Q: The target is a CHRD domain-containing protein from Cytophagales.

Target sequence: MKKPMKRFLLLIAGVLMLGFVSSCKEEGPHKDDIVKFSAVINSTPTVPKATSSAQGTGVFEYNKTTRDLKYNITYQNITPTSVNIHMANPAYEAGPMVFALAQNPTGNQVQGTVKLNIEQQTALIVGLMYVNIPTAENIYGEIRGQILADKFEE

Starting minibinder sequence: SEEEEEKELFEKYSKLKTLKDAIKEMRKLIKEYQKAKDQNAPKKKIKKGKMKIDVAYKVLKELVKKYLQ

This is the structural model for those sequences.
Amino acid sequence: MKKPMKRFLLLIAGVLMLGFVSSCKEEGPHKDDIVKFSAVINSTPTVPKATSSAQGTGVFEYNKTTRDLKYNITYQNITPTSVNIHMANPAYEAGPMVFALAQNPTGNQVQGTVKLNIEQQTALIVGLMYVNIPTAENIYGEIRGQILADKFEE
Amino acid sequence: SEEEEEKELFEKYSKLKTLKDAIKEMRKLIKEYQKAKDQNAPKKKIKKGKMKIDVAYKVLKELVKKYLQ
Repeated sequence: MKKPMKRFLLLIAGVLMLGFVSSCKEEGPHKDDIVKFSAVINSTPTVPKATSSAQGTGVFEYNKTTRDLKYNITYQNITPTSVNIHMANPAYEAGPMVFALAQNPTGNQVQGTVKLNIEQQTALIVGLMYVNIPTAENIYGEIRGQILADKFEE
Repeated sequence: SEEEEEKELFEKYSKLKTLKDAIKEMRKLIKEYQKAKDQNAPKKKIKKGKMKIDVAYKVLKELVKKYLQ
């Protein structure tokens, strides 16, 4: 007189085993693939020095597996002629442009994705890359911000 | 000699164990280099500051490779 209880316990065990199998894979990037970066963008680090009250921020996600850098850059009180990424060694000097992100952008936001080569990836990780936003009045840059890994700032 | 100084600096910076520590050392070297330039230090001191940054960057490149694997 004890058959139905054994059947319930076996069914419950079977369901739990299937639950484990169905959660093995994810379709998107792994958490360990993504390195987050930020930029504080203003006139202080510009070279040559520009005087401006304009301000911006950048948030970035770098996928170490695909070498894709996803960017979202916002700014205010500025009329950009372009929005670009440069790199310089040492940091805080002026250096060549490595990505042209936008030309004569409309609105106050630029977003997209670029793919890095190995040297650019190294420069990004160590903090040698910067956002540079020139204007008609400041052709070498009105505001600038170094792109720094969030995990290395604390 | 200049080559001997570079070897000693490479050995010094190669003792940095983590990428985070190496990045902090690089930022320190950059700050010292900029201060020397702002203070119009002798050209030899400024050149040595740049050499420290360049040597530390060689170590950093190796640490970045490990971090990304």

A: None of the binders discussed here has been made or tested, so every structure and binding effect is a prediction.

Q: True or false: the Gln34→His/Tyr67→Trp mutant and the starting design are predicted to bind about equally.

A: False; the mutant is predicted to bind better. On binder helix 2, Gln34 only grazes target Ala91, whereas His34 hydrogen-bonds to target Glu93. On helix 3, Trp67 gives up the tyrosine's hydrogen bond to target Lys151, but its larger ring reaches target Ile125 and Phe152 as well as Val35. Either edit could supply the gain. Both are carried forward into the template, the best design so far, on which new edits are made.

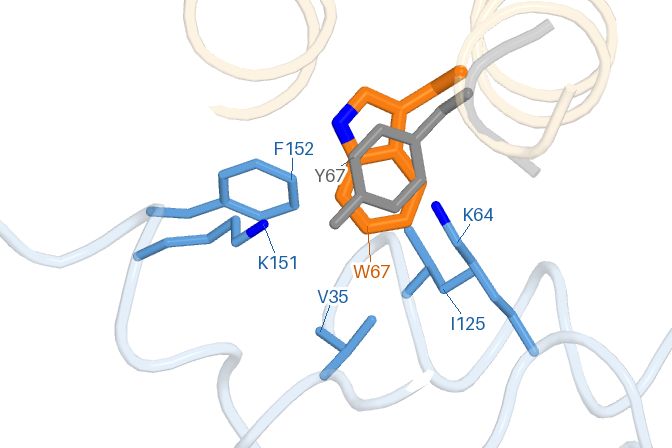
Tyr67→Trp near target Val35, Lys64, Ile125, Lys151 and Phe152, with the old side chain gray, the new one orange and target residues blue. Each close-up shows one of several predicted models, with close polar atoms joined by dashes; the text counts only contacts that most of the models share.

Q: What does Arg27→Gln/Leu68→Phe do to predicted affinity?

A: It reduces it sharply, so the template stays. Binder Arg27, on helix 2, forms a salt bridge with target Glu153. Neutral glutamine instead rests on target Leu148 and hydrogen-bonds to the backbone of Ala149. At the end of helix 3, Phe68 keeps leucine's contacts with target Lys64 and Gln121 but misses Ile125. Binder Ile23, Ile30 and Trp67 also lose some packing, so the damage may extend beyond the edited sites.

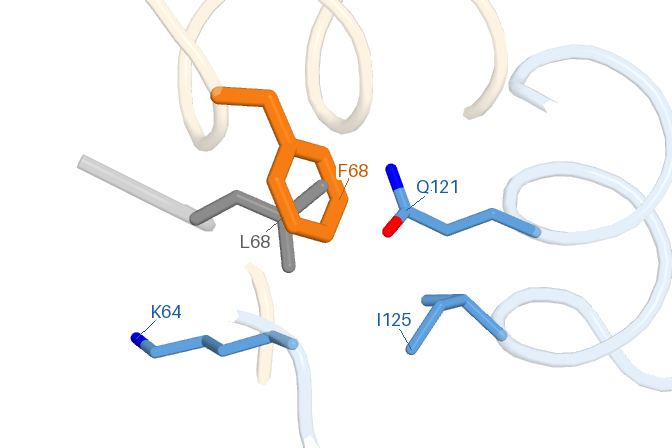
Leu68→Phe beside target Lys64, Gln121 and Ile125.

Q: Which direction does modelled binding move with Ile23→Val/Lys50→Glu?

A: Steeply downward. Binder Ile23, on helix 2, lies against target Val126 and Phe152, while the shorter valine meets Ala149 instead. On helix 3, the charge reversal at position 50 trades target Pro90 for Tyr92. The binder slides, losing the Arg27 salt bridge and the hold of its Ile30 and Tyr33 on target Pro90. The new contacts apparently cannot compensate.

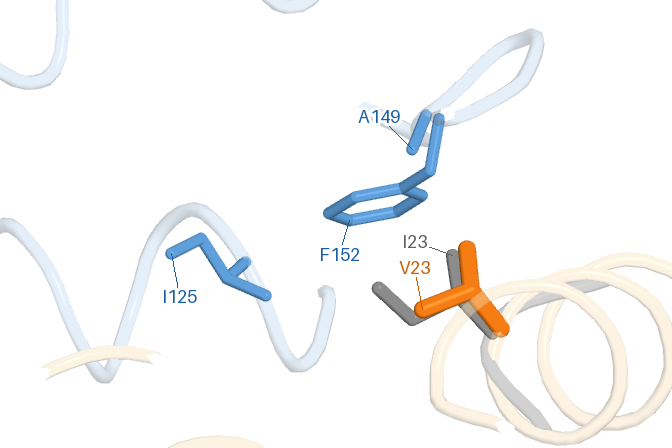
Ile23→Val with target Ile125, Ala149 and Phe152, the old binder overlaid on the new pose.

Q: What happens to binding in the Leu19→Tyr/Leu60→Ile mutant?

A: It is predicted to go down. Binder Leu19, on helix 2, touches target Phe152, whereas the longer tyrosine reaches Ala149 and Ile125 and hydrogen-bonds to the latter's backbone. Position 60, on helix 3, meets target Val126 either way. The binder settles differently, with its Ile23 off target Val126 and Phe152 and its Arg27 salt bridge broken, which probably outweighs the added hydrogen bond.

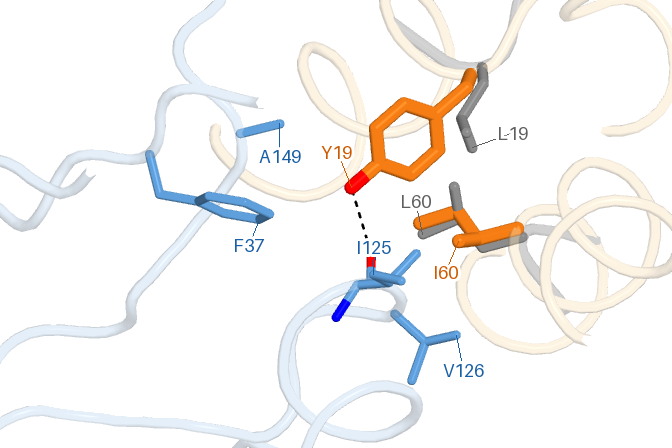
Leu19→Tyr/Leu60→Ile with target Phe37, Ile125, Val126 and Ala149, the old binder overlaid on the new pose.

Q: Following Leu19→His/Lys50→Arg, how does the binder compare with the template?

A: It is predicted to bind far worse. The more polar His19 loses leucine's contact with target Phe152 and finds no lasting replacement. Arg50 still lies against target Pro90, although binder Ile30 no longer does. Lost hydrophobic packing is a plausible cause, but the effects of the two edits cannot be separated.

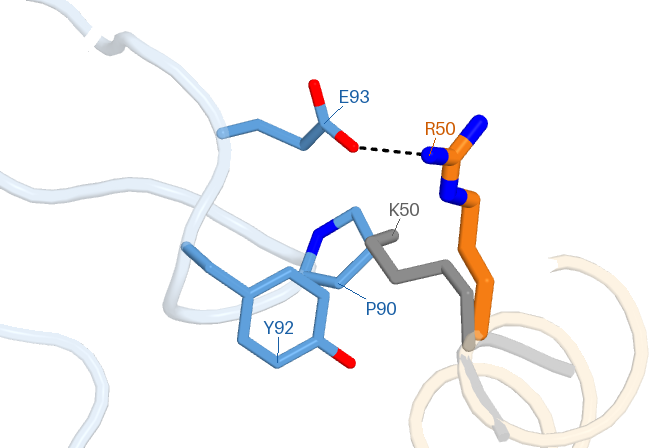
Lys50→Arg with target Pro90, Tyr92 and Glu93, the old binder overlaid on the new pose.

Q: If we swap in Tyr57→Met/Val64→Phe, does the binder hold on any differently?

A: Yes, its predicted hold is much weaker. Both edits sit on binder helix 3. Met57 keeps target Leu128 but loses Thr122, while Phe64 keeps target Thr122 but loses Ile125. The binder adopts a different placement altogether, perhaps because a bulky ring does not fit where the compact valine sits.

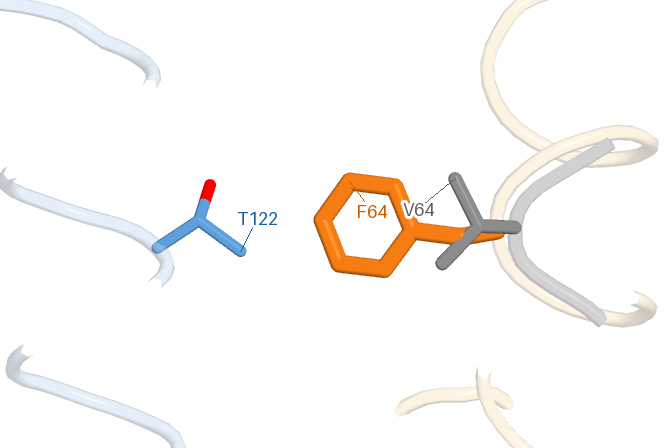
Val64→Phe with target Thr122, the old binder overlaid on the new pose.

Q: True or false: Lys20→Glu/Arg27→Glu leaves predicted binding about level with the template.

A: False; it falls a long way. Binder Lys20, on helix 2, rests on target Phe152 and hydrogen-bonds to the backbone of Glu154, whereas Glu20 only brushes Phe152. Glu27 loses the salt bridge to target Glu153 and has no stable partner. Two acidic side chains now face the target's acidic tail, so charge repulsion is a reasonable inference.

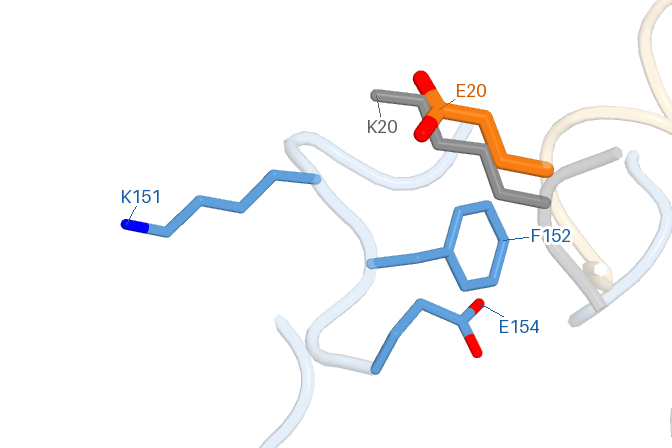
Lys20→Glu beside target Lys151, Phe152 and Glu154.

Q: What does Lys20→Glu/Ile53→Phe do to computed affinity?

A: It reduces it greatly. Here binder Glu20 keeps target Phe152 and replaces the backbone hydrogen bond with a salt bridge to Lys151. On helix 3, Phe53 contacts target Pro90 as isoleucine does, but binder Ile30 and Lys50 lose that proline, and binder Tyr57 loses target Thr122. The large ring may crowd its neighbours, though the charge reversal could also contribute.

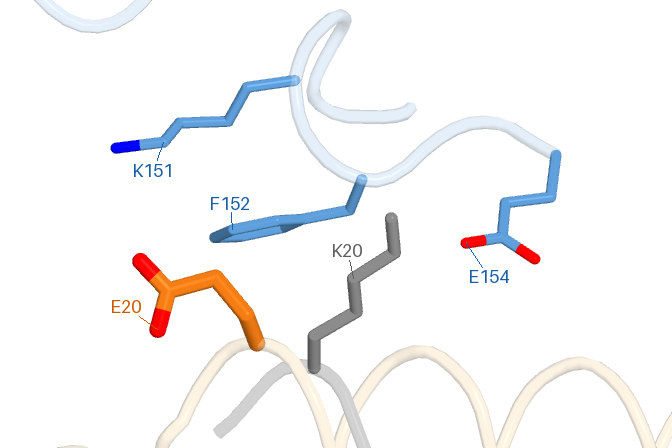
Lys20→Glu with target Lys151, Phe152 and Glu154.

Q: Which way does predicted binding move with Met26→Phe/Ile53→Val?

A: Upward. On binder helix 2, Met26 only skims target Asn89, whereas Phe26 packs against target Leu128. The smaller Val53 preserves the contact with target Pro90. An aromatic ring on a hydrophobic side chain plausibly helps, and valine may leave it room, but neither edit appears alone. Both join His34 and Trp67 in the new template.

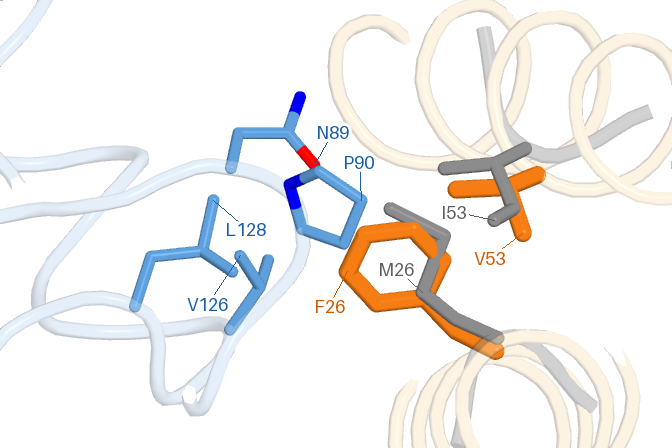
Met26→Phe/Ile53→Val among target Asn89, Pro90, Val126 and Leu128.

Q: What happens to binding in the Arg27→Asn/Leu68→Asn mutant?

A: It is expected to drop heavily. Binder Asn27 touches target Leu148 in place of the salt bridge to Glu153. Small, polar Asn68 hardly reaches target Thr122 and gives up leucine's packing against Lys64, Gln121 and Ile125. With both anchors gone, the binder is displaced: its Leu19 leaves target Phe152, and its Ile30 and Tyr33 leave target Pro90.

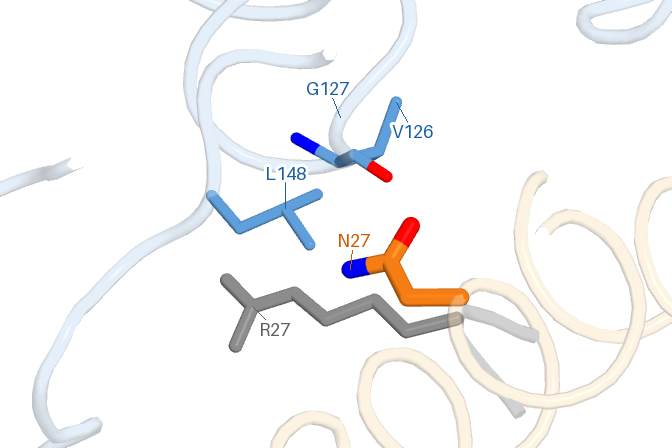
Arg27→Asn with target Val126, Gly127 and Leu148, the old binder overlaid on the new pose.

Q: Following Ser1→Gly/Glu62→Ile, how does the mutant compare with the template?

A: It is predicted to bind comparably. Binder position 1 is in the loop at the start of the chain and position 62 is on helix 3, and neither engages the target consistently before or after. Binder Trp67 picks up target Lys151 without evident benefit, and the edits are not kept.

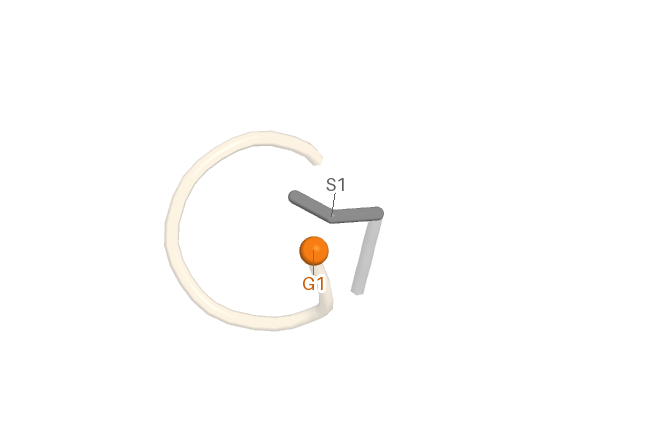
Ser1→Gly, with no target residue near enough to be drawn.

Q: If we swap in Tyr33→Phe/Lys50→Thr, does the modelled hold on the target change?

A: Yes, it loosens considerably. Binder Tyr33, on helix 2, and Lys50 both lean on target Pro90. Phe33, lacking the hydroxyl, moves to target Ala91, and the short Thr50 makes no sustained contact. The binder's His34 hydrogen bond, Arg27 salt bridge and Lys20 packing also disappear, suggesting that a disturbance around the proline spreads along helix 2.

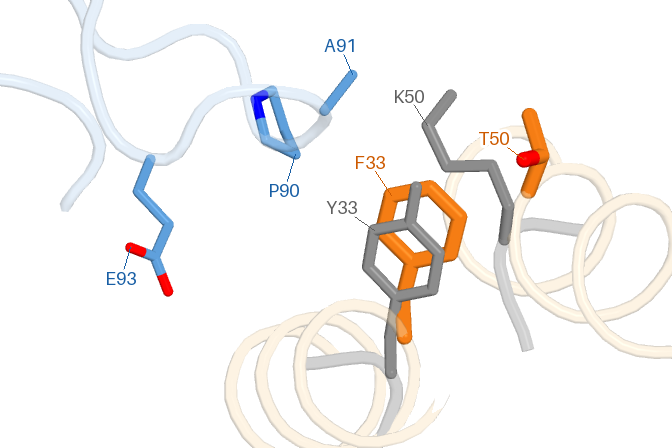
Tyr33→Phe/Lys50→Thr beside target Pro90, Ala91 and Glu93.

Q: True or false: the Lys50→Phe/Lys65→Ala mutant and the template have about equal predicted binding.

A: True, and the template stays. Binder Phe50 covers target Pro90 as lysine does, so a positive charge there seems dispensable. Position 65, on helix 3, has no regular target partner in either form. Target Glu93 loses its hydrogen bond from binder His34 but gains one from Tyr33, which may be an even trade.

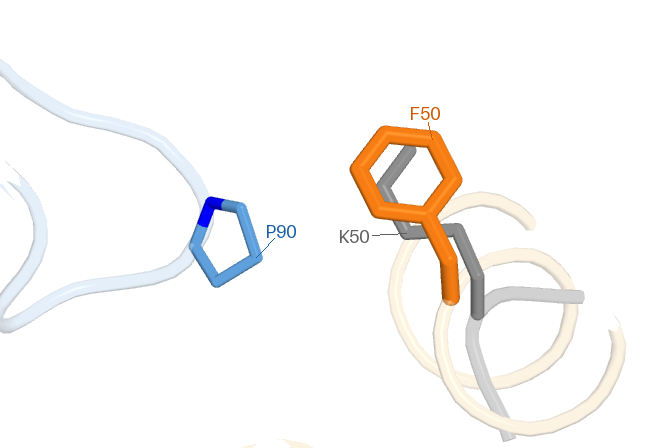
Lys50→Phe beside target Pro90.

Q: What does Ile23→Val/Leu68→Glu do to expected affinity?

A: It reduces it. This time binder Val23 retains target Val126 and Phe152. Glu68 hydrogen-bonds to target Gln121 but gives up leucine's packing on Lys64, Gln121 and Ile125, and binder Trp67 loses target Phe152. A polar bond seems a poor substitute for that nonpolar contact, although the valine may share the blame.

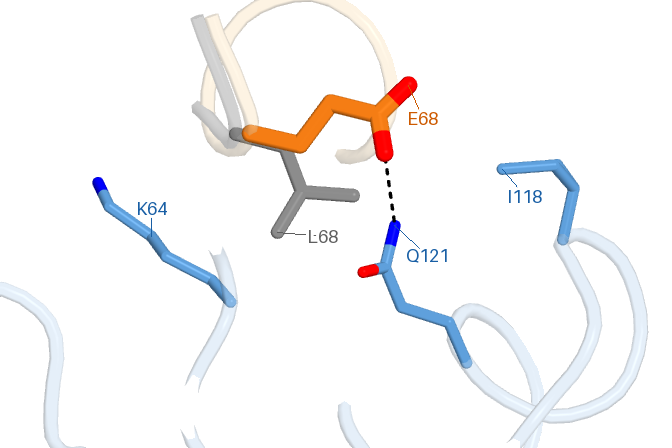
Leu68→Glu with target Lys64, Ile118 and Gln121, the old binder overlaid on the new pose.

Q: Which direction does computed binding take with Val53→Thr/Tyr57→Phe?

A: It stays about flat, and neither edit is kept. Binder Phe57 holds target Thr122 and Leu128 just as tyrosine does, suggesting that the ring matters more than the hydroxyl. Polar Thr53 has only a glancing contact with target Pro90, a loss perhaps offset by binder Ile30 reaching target Ala91 and binder His34 reaching target Tyr92.

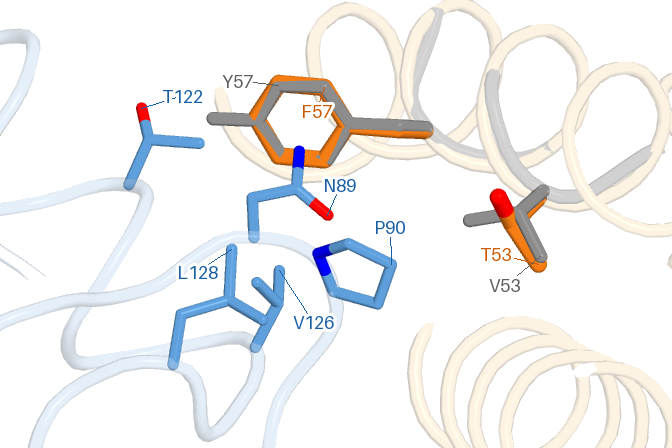
Val53→Thr/Tyr57→Phe among target Asn89, Pro90, Thr122, Val126 and Leu128.

Q: What happens to binding in the Ala36→Leu/Met51→Ile mutant?

A: It is predicted to stay put, so the template is unchanged. Binder positions 36, on helix 2, and 51, on helix 3, make no persistent target contact with either the old or the new side chains. Binder Trp67 loses a contact with target Lys64, apparently at little cost.

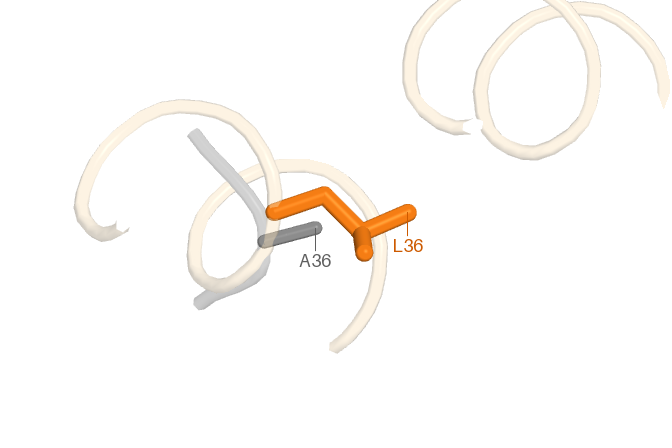
Ala36→Leu, with no target residue close enough to appear.

Q: Following Lys61→Arg/Leu68→Phe, how does the binder compare with the template?

A: Its predicted binding is worse. Binder position 61, on helix 3, scarcely meets target Thr122 as either lysine or arginine. Phe68 keeps leucine's partners, target Lys64, Gln121 and Ile125, and adds target Tyr62. The contacts do not explain this decline.

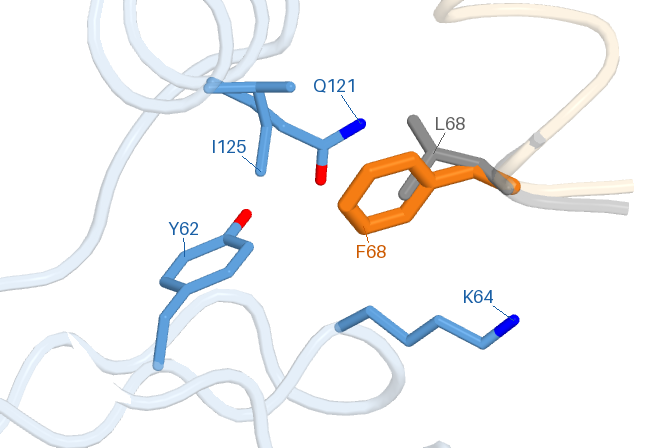
Leu68→Phe with target Tyr62, Lys64, Gln121 and Ile125.

Q: If we swap in Phe26→Tyr/His34→Ile, does the binder grip any differently?

A: Yes, its modelled grip is far weaker. Binder Tyr26 stays on target Leu128 and adds a hydrogen bond to Asn89. Ile34 rests on target Tyr92 but cannot make histidine's hydrogen bond to Glu93, and binder Ile23 loses target Val126. Those losses, or the cost of partly burying a hydroxyl, could account for the drop.

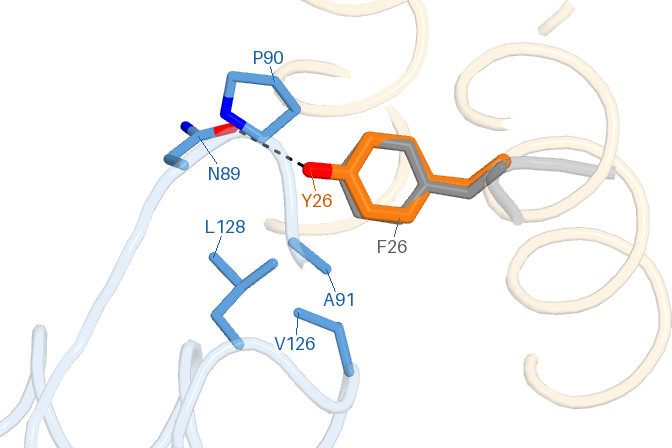
Phe26→Tyr among target Asn89, Pro90, Ala91, Val126 and Leu128.

Q: True or false: Ile23→Glu/Lys24→Met is predicted to bind about as well as the template.

A: False; it is predicted to bind far worse. Binder Glu23 still touches target Val126 and Phe152, but puts a charge against nonpolar side chains, which is probably costly. Next to it on helix 2, Met24 loses lysine's faint contacts with target Phe152 and Glu154. Both edits make the binder more negative near the target's acidic tail. The Arg27 salt bridge breaks, and binder Trp67 leaves target Phe152.

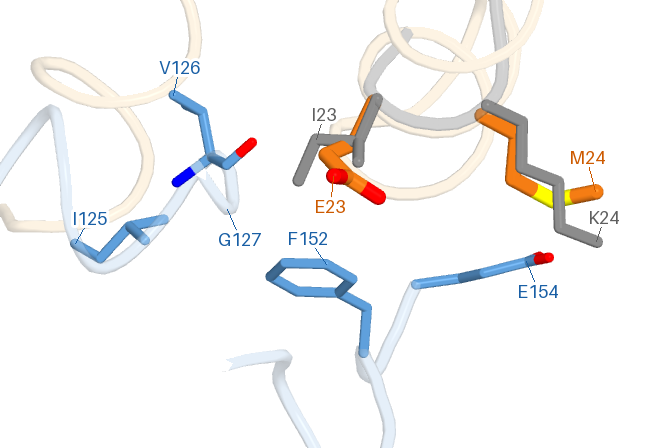
Ile23→Glu/Lys24→Met with target Ile125, Val126, Gly127, Phe152 and Glu154.

Q: Which design is best overall?

A: The template carrying Met26→Phe/Gln34→His/Ile53→Val/Tyr67→Trp. It is predicted to bind far better than the starting design, and its interface is modelled with confidence.

Its sequence is: SEEEEEKELFEKYSKLKTLKDAIKEFRKLIKEYHKAKDQNAPKKKIKKGKMKVDVAYKVLKELVKKWLQ

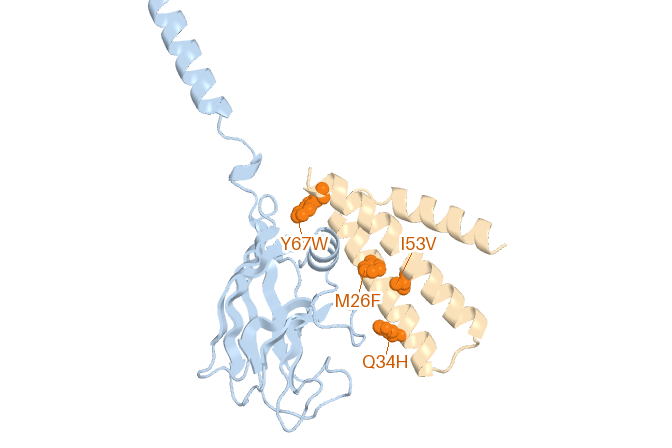
The whole final complex, with the target pale blue, the binder pale orange and the side chains that differ from the start as orange spheres.

Q: What does this target want from a binder?

A: The predictions favor a broad hydrophobic face on helices 2 and 3, supported by polar contacts. Because the edits come in pairs, the preferences at single positions are inferences.

Binder Leu19, Ile23, Phe26, Leu60, Val64 and an aromatic ring at 57 cover the patch formed by target Thr122, Ile125, Val126, Leu128 and Phe152. Binder Trp67 and Leu68 extend that cover toward target Val35, Lys64 and Gln121. Around target Pro90, the favored arrangement is binder Ile30 and Tyr33, a compact residue at 53, and lysine or phenylalanine at 50.

The target's acidic residues are best met by positive charges or hydrogen-bond donors: binder His34 and Lys37 at target Glu93, and binder Lys20 and Arg27 along the target's tail. Every mutant that loses the salt bridge from Arg27 to target Glu153 has weaker predicted binding.

The predictions disfavor acidic residues at binder positions 20, 23 and 27, bulky rings at 53 and 64, and the replacements tried for Leu19 and Leu68. Edits away from the interface change little, and a new hydrogen bond seldom appears to repay the loss of established packing.